# Side-chain swaps in a nanobody against KdsD

The target is arabinose 5-phosphate isomerase KdsD from Gammaproteobacteria, possibly a single domain of it: MLLRVSDLMHQGDRLPRVASGSPLRDALLEITRQGLGFTCVVDPDDRLVGVYTDGDLRRTLDQHADLSGLKVDDVMTAPGKRISPDTLAAEAVRIMEDNRITALAVVDDEGHPVGALHMHDLLASGVI

The starting nanobody, numbered sequentially along its chain, is: EVQLVESGGGLVQAGGSLRLSCVASGITSDMIFMAWYRQPPGNERDWVATIFGGMKFYADSVKGRFTVSRDNAKNTLYLQMNSLEPEDTATYYCWDLFKDIWGQGTLVTVSS

Computed backbone of the complex, before any changes:
């Protein structure tokens, strides 16, 4: 009954990520490929430095007439909301609701992304 | 070469409707990220609507009045414009983000 984020999260090849400094179009491709509505942005040491979400895309579209020259870092949410694999799934729901987001990066104690959690994963599990 | 060609613009009275088309020619992608922009006379180009995968986004000024859609079989992006206002007068452009190409535009004039 008490599920944790690690029980539900997408990991490995299913973890959306792009390198810091990438063109925005690469982040958009990763979002499309993984289908989770966001991507993690990581530094050369594979530490999370931000996220780029569909909410960020909406804001980018409102603020920029031409997206073609943007880097993901120019428009991402930094440092971005993140959670631990040990976080209870119910707490993840609260965080998503409080911050009006539908997906979260999951990071280890060293700040490396180890998973991604979407609201749909919580619905599918019966937590909500 | 991939080219985008807009059509369907014209003169319409306020409250009216138009449907714009943007046809992609040449070797096409799946039109994954396609957008409509508009440039009012004497002003900068403004974002109108985007279709990205299964998601649709609209500028606040057009939400509820305009609908973006795509017909992959016809390689065509559409913008259905309802309840048109004089402030919608502009040249409308389509844009494919991944190919970074723009159409030449189609003029919409909304008379009062």
């Amino acid at each position: 009954m008490l599920l944790r984020v690690s029980d539900l999260m997408h990991q490995g090849d299913r973890l959306p990520r792009v390198a810091s400094g990438s063109p925005l179009r690469d982040a958009l491709l990763e979002i499309t490929r993984q289908g989770l509505g966001f991507t993690c942005v990581v530094d050369p040491d594979d530490r999370l430095v931000g996220v780029y979400t569909d909410g960020d895309l909406r804001r980018t579209l409102d603020q920029h007439a031409d997206l073609s020259g943007l880097k993901v870092d120019d428009v991402m949410t930094a440092p971005g909301k993140r959670i631990s694999p040990d976080t209870l799934a119910a707490e993840a729901v609260r965080i998503m609701e409080d911050n009006r987001i539908t997906a979260l990066a999951v990071v280890d104690d060293e700040g490396h992304p180890v998973g991604a959690l979407h609201m749909h994963d919580l619905l599918a599990s019966g937590v909500i | 070469e991939v080219q985008l060609v807009e059509s369907g613009g014209g003169l319409v009275q306020a409250g009216g409707s138009l449907r714009l088309s943007c046809v992609a020619s040449g070797i096409t992608s799946d039109m994954i990220f396609m957008a409509w922009y508009r440039q009012p006379p004497g002003n900068e180009r403004d974002w109108v609507a985007t279709i990205f995968g299964g998601m649709k986004f609209y500028a606040d000024s057009v939400k509820g009045r305009f609908t973006v859609s795509r017909d992959n079989a016809k390689n065509t992006l559409y913008l259905q414009m309802n309840s048109l206002e004089p402030e919608d007068t502009a040249t409308y452009y389509c844009w494919d983000l991944f190919k970074d190409i723009w159409g030449q535009g189609t003029l919409v004039t909304v008379s009062s």

All structures and binding effects here are model predictions, not experimental measurements.

## Step 1: T50V + K56T

With these CDR2 swaps the nanobody is more likely to bind, by the model, and both are carried forward. Val50 rests against the target's Leu61 as Thr50 did, but offers a methyl in place of a hydroxyl, probably a better match for leucine. The binder's Trp47 also gains a hydrogen bond to the Leu61 backbone. Position 56 makes no lasting contact either way.

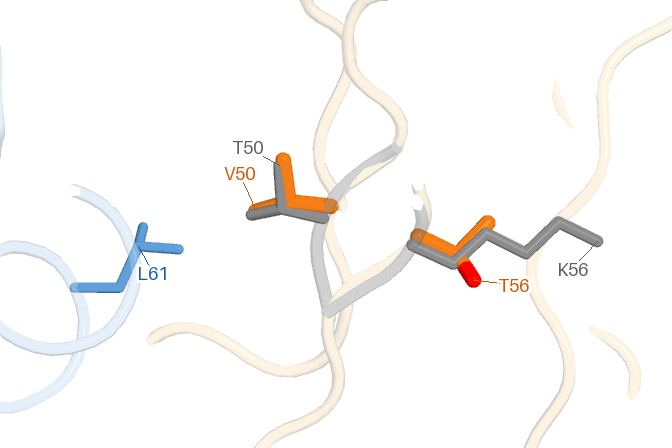
T50V + K56T near the target's Leu61, with old side chains gray, new ones orange and target residues blue. Each close-up shows one of several predicted models, with close polar atoms joined by dashes; the text follows the consensus of the predictions, so the two can differ.

## Step 2: V50T + D100S

The model rates this pair less likely to bind than the running best. Thr50 still meets the target's Leu61, but Trp47 loses its new hydrogen bond, which suggests that the bond depends on position 50. In CDR3, Ser100 gives up the aspartate's marginal contact with the target's Ser68, and Leu97 leaves the target's Leu28. A hydrogen bond gained between the binder's Tyr37 and the target's Ala65 backbone does not appear to compensate.

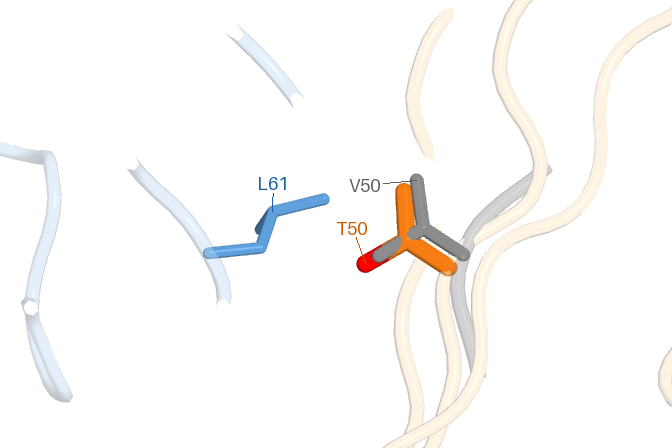
V50T beside the target's Leu61.

## Step 3: I32A + F52N

Binding becomes far less likely, by the model. The binder's Phe52 had covered a largely hydrophobic helical patch formed by the target's Leu28, Ile31, Thr32 and Leu57. Asn52 trades all of that for a hydrogen bond to Thr32, while Ala32 in CDR1 only grazes the threonine that isoleucine lay against. Lost nonpolar contact is the probable cost, though the shares of the two swaps cannot be separated.

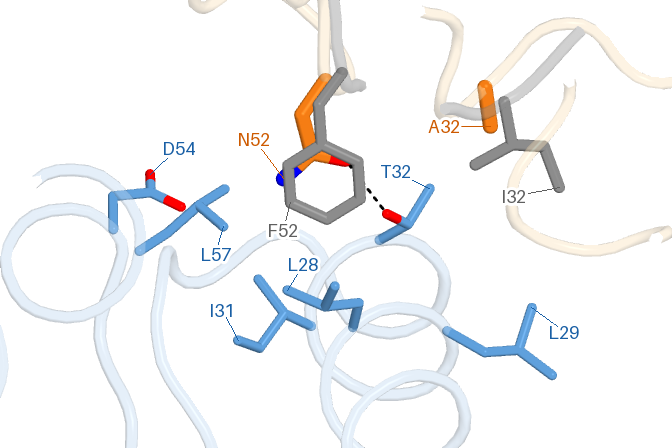
I32A + F52N with the target's Leu28, Ile31, Thr32 and Leu57.

## Step 4: I32F + L97Y

This variant is much less likely to bind, by the model, which cannot place it reliably on the target. In the running best, Ile32 meets the target's Thr32, and Leu97 sits among the target's Arg25, Leu28 and Leu67. A ring might crowd the first site, or a hydroxyl might suit the second poorly, but there are no dependable new contacts to judge from.

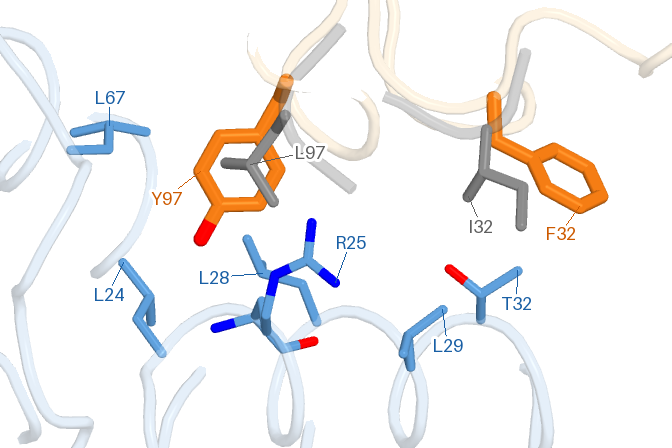
I32F + L97Y near the target's Arg25, Leu28, Thr32 and Leu67.

## Step 5: V50T + F52L

Together these leave the nanobody far less likely to bind, by the model. Leu52 keeps only the target's Leu28 from the patch that phenylalanine covered, and Thr50 shifts from the target's Leu61 to Thr32. The Trp47 hydrogen bond to Leu61 disappears again, while the binder's Met55 and Phe57 lose the target's Asp54 and Arg58, respectively. CDR2 as a whole seems to sit differently.

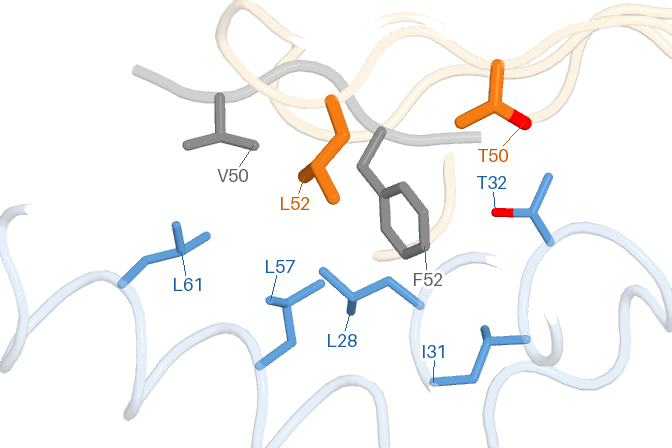
V50T + F52L with the target's Leu28, Ile31, Thr32, Leu57 and Leu61.

## Step 6: F57S + F98Y

The modelled likelihood of binding falls sharply. The binder's Phe57 had stretched across the target's Leu57, Arg58 and Leu61; serine merely brushes Arg58, and the backbone hydrogen bond from the binder's Tyr58 to that arginine goes too. In CDR3, Tyr98 retains the target's Leu29 but not Arg25 or Leu28. Both loops give up contact, and removing the ring at 57 plausibly accounts for some of the damage.

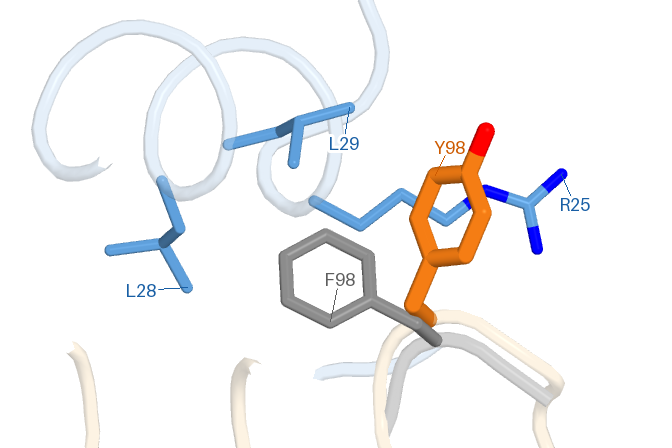
F98Y beside the target's Arg25, Leu28 and Leu29.

## Step 7: D30E + M55K

By the model, this design is more likely to bind, and it becomes the running best with both swaps. Met55 simply lay against the target's Asp54. Lysine keeps that contact and adds a salt bridge, a natural use for a long, positively charged side chain facing a carboxylate. This is the likelier source of the gain, since position 30 in CDR1 stays clear of the target, though neither swap is tested alone. The binder's Phe57 loses touch with the target's Arg58.

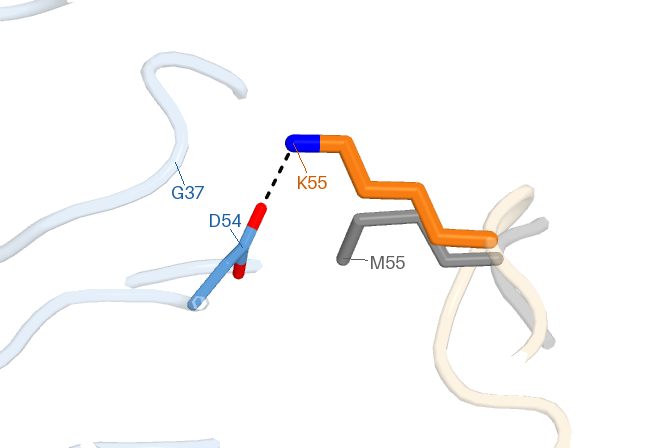
M55K with the target's Gly37 and Asp54.

## Step 8: T28N + F52L

The variant is about as likely to bind as the running best, by the model, and is not kept. Binder position 28 does not engage the target as either residue. Leu52 again reaches only the target's Leu28, and the binder's Phe33 and Phe98 lose the target's Leu57 and Leu28, respectively. The thinner contacts do not explain the level outcome. Leucine can evidently serve at 52 here, so the drop in step 5 may reflect its pairing with Thr50 or the absence of Lys55.

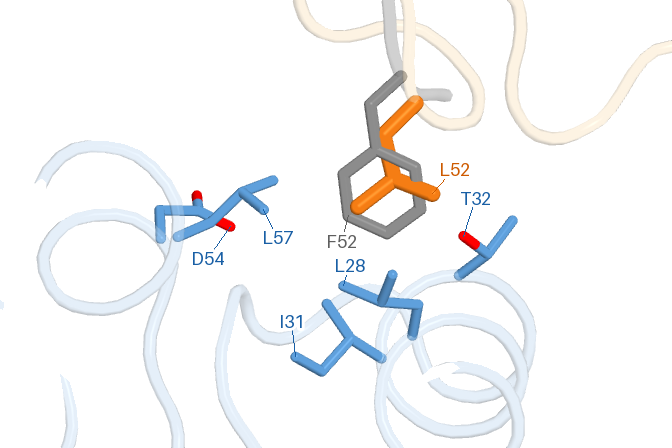
F52L among the target's Leu28, Ile31, Thr32 and Leu57.

## Step 9: V50F + F52Y

The model finds this combination far less likely to bind. Phe50 abandons the target's Leu61 and only skims Leu67. Tyr52 stays against the target's Leu28 and Leu57 and hydrogen-bonds to Thr32 and the Leu28 backbone, but loses Ile31. Around them, the binder's Phe33 moves from Leu57 to Leu29 and Thr32, and Trp47 trades the target's Arg58 and Asp62 for a backbone hydrogen bond with Ala65. The extra bulk probably pushes the nanobody out of register.

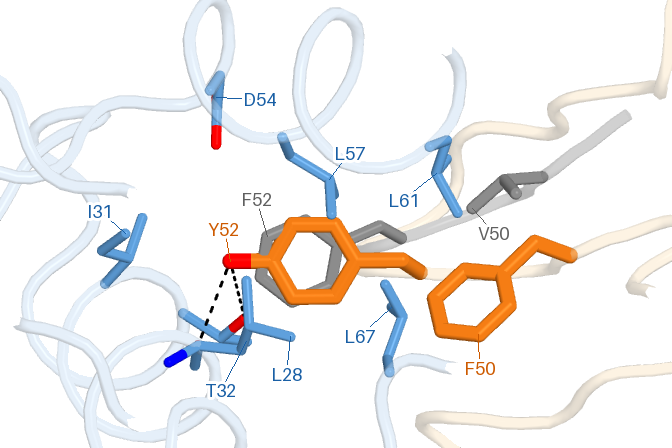
V50F + F52Y with the target's Leu28, Thr32, Leu57, Leu61 and Leu67.

## Step 10: I32Y + D100Y

With these two tyrosines, binding is much less likely, by the model. Tyr32 loses the isoleucine's contact with the target's Thr32. Tyr100 reaches further than aspartate, lying against the target's Arg25 and Ser68, but Leu97 loses Arg25 at the same time, so one contact may just displace another. The binder's Tyr37 again bonds to the target's Ala65 backbone, with no evident benefit.

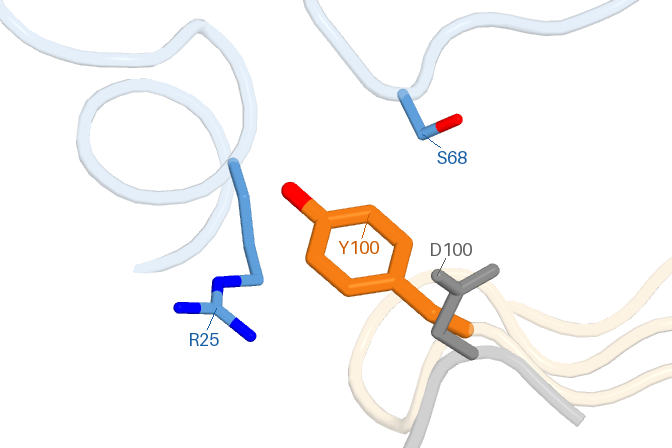
D100Y beside the target's Arg25 and Ser68.

## Step 11: Y58R + L97F

The modelled chance of binding is essentially unchanged, and the running best stands. Binder position 58 hydrogen-bonds to the target's Arg58 through its backbone, so arginine can do what tyrosine did. Phe97 meets the same target residues as leucine, Arg25, Leu28 and Leu67, and Trp47 adds contact with the target's Asp62. There seems to be room for a ring at 97, which points toward Phe32 or the tyrosine hydroxyl as the trouble in step 4.

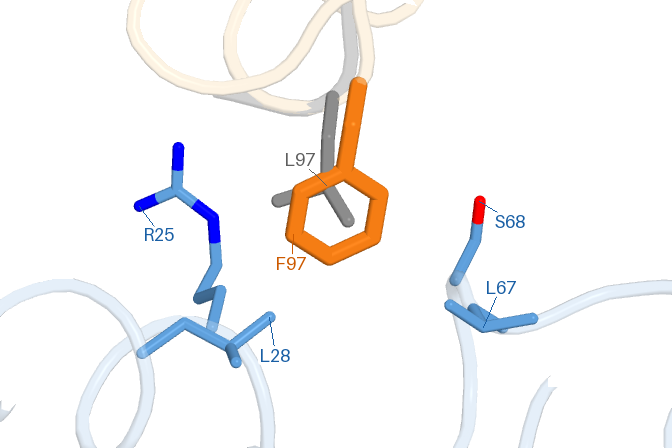
L97F among the target's Arg25, Leu28 and Leu67.

## Step 12: F33Y + F98W

Enlarging both rings makes the nanobody far less likely to bind, by the model. Phe33 had bridged the target's Leu28 and Leu57; Tyr33 moves off to Leu29 and Thr32, perhaps because its hydroxyl fits poorly between leucines. Trp98 keeps only the target's Leu29. The disturbance spreads: although Trp47 gains contact with the target's Asp62, Leu97 loses Arg25 and Leu28, and Phe52 loses Thr32.

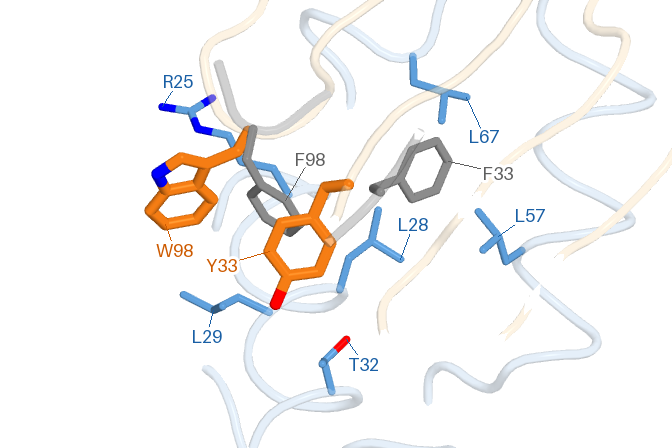
F33Y + F98W with the target's Arg25, Leu28, Leu29, Thr32 and Leu57.

## Step 13: Y58A + F98I

Binding is roughly as likely as before, by the model, and neither swap is retained. Ala58 preserves the backbone hydrogen bond to the target's Arg58. The binder's Phe57 regains the target's Arg58 and Leu61, perhaps offsetting the loss of Trp47's bond to Asp62 and Phe52's contact with Thr32. Ile98 touches only the target's Leu29, as Tyr98 and Trp98 did, so that narrower contact alone is unlikely to explain steps 6 and 12.

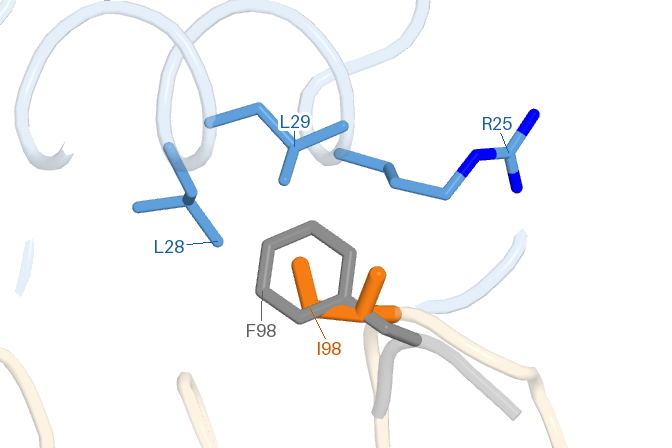
F98I beside the target's Arg25, Leu28 and Leu29.

## Step 14: V50T + G54D

Here the model makes binding far less likely. Thr50 remains against the target's Leu61, but Trp47 loses its hydrogen bonds to Leu61 and Asp62, and Phe52 leaves Thr32. The binder's Tyr37 picks up the target's Ala65, and Phe57 picks up Arg58. Binder position 54 stays off the target before and after, so the contacts say little about its role; replacing glycine might strain the CDR2 turn.

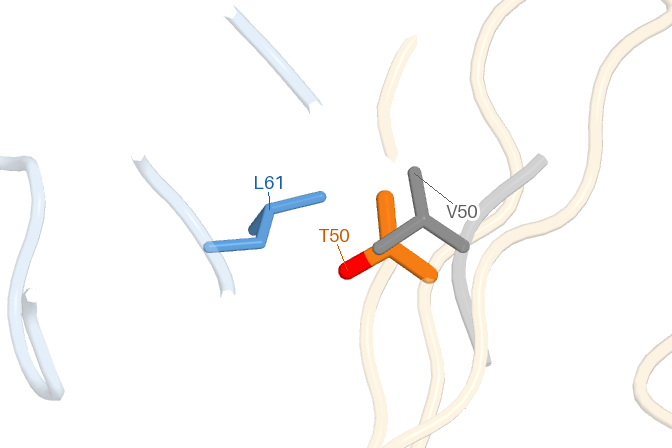
V50T next to the target's Leu61.

## Step 15: F33R + K55L

This design is far less likely to bind, by the model, and no trustworthy placement emerges. Arginine brings a charge to where Phe33 lay between the target's Leu28 and Leu57, while leucine cannot form the salt bridge that Lys55 made with the target's Asp54. Either mismatch could contribute, but that is inferred from the old contacts alone.

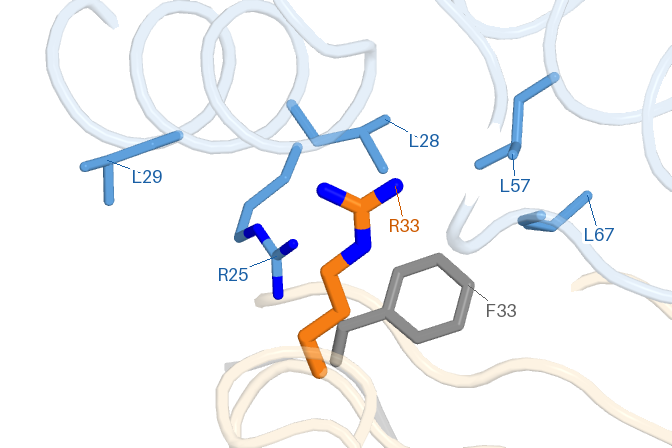
F33R laid onto the earlier design's pose, near the target's Leu28 and Leu57.

## Step 16: F33G + D100E

The model puts this variant down as less likely to bind. Glu100, longer than the aspartate that grazed the target's Ser68, reaches Arg25 and forms a salt bridge. Gly33, however, has no side chain to offer the target's Leu28 and Leu57. The binder's Phe57 also loses Leu57, and Leu97 loses Arg25 and Leu28. The new charge pair apparently cannot make up for the missing hydrophobic contact.

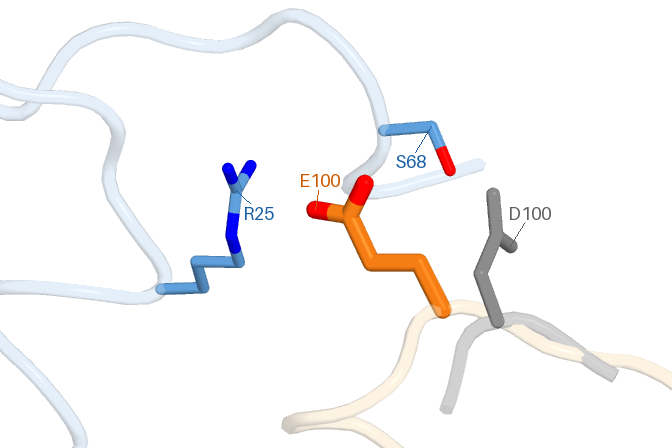
D100E with the target's Arg25 and Ser68.

## Step 17: K55A + F57H

By the model, binding is much less likely after these swaps. Ala55 is too short to reach the target's Asp54, so the salt bridge is gone. The smaller, more polar His57 only brushes the target's Asp54, Leu57 and Arg58, whereas phenylalanine lay firmly against the first two. Trp47 also loses its bond to the target's Asp62, and Phe52 loses Thr32.

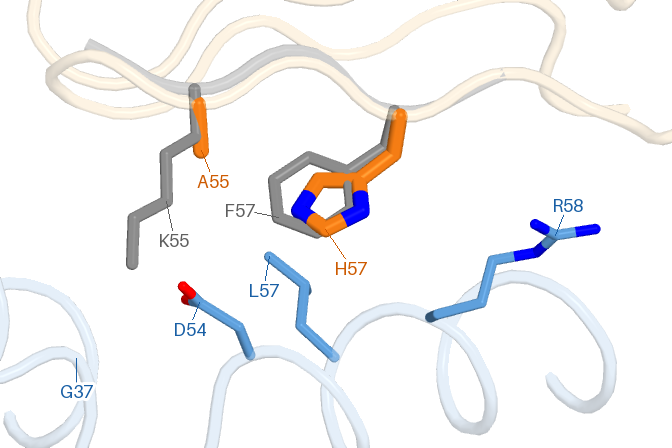
K55A + F57H with the target's Asp54, Leu57 and Arg58.

## The resulting design

The best design overall comes from step 7 and carries D30E + T50V + M55K + K56T. By the model, it is far more likely to bind than the starting nanobody, and its interface is predicted with confidence.

Its sequence is: EVQLVESGGGLVQAGGSLRLSCVASGITSEMIFMAWYRQPPGNERDWVAVIFGGKTFYADSVKGRFTVSRDNAKNTLYLQMNSLEPEDTATYYCWDLFKDIWGQGTLVTVSS

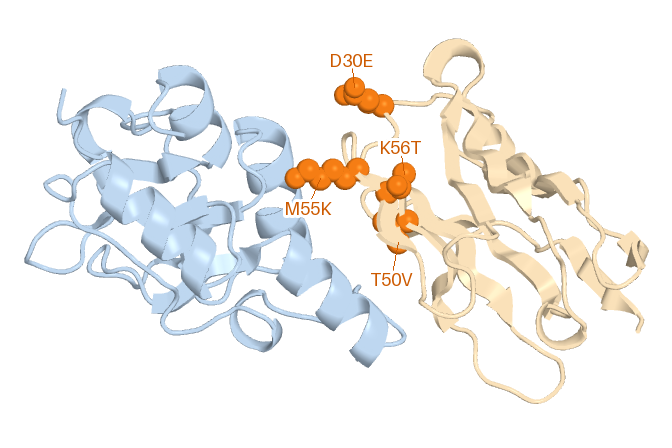
The whole final complex, with the target pale blue, the binder pale orange and side chains that differ from the start as orange spheres.

## What this target wants from a binder

The predictions favor nonpolar cover for the target's helical Leu28, Leu57 and Leu61. The binder supplies it through Phe33, Phe52 and Phe57, with a compact Val50 at Leu61 and Ile32 against the target's Thr32. In CDR3, Leu97 and Phe98 extend the cover to the target's Arg25, Leu29 and Leu67. Leucine at 52, phenylalanine at 97 and isoleucine at 98 each appear in a variant that holds level, so these sites allow some hydrophobic variety.

Around this core, the predictions favor lysine at 55 opposite the target's Asp54, and a framework Trp47 placed to hydrogen-bond with the target's Leu61 backbone and Asp62. The target's Arg58 takes a salt bridge from the binder's Asp60, despite the like charge of the binder's Lys63 nearby, and a backbone bond from position 58, where the side chain seems to matter little.

The changes to avoid, all judged from paired swaps, are threonine or a bulky ring at 50, alanine or an aromatic at 32, polar groups at 33, 52, 57, 97 or 98, glycine at 33 and loss of the charge at 55. In these predictions, a new hydrogen bond or salt bridge does not pay for disturbing the hydrophobic core.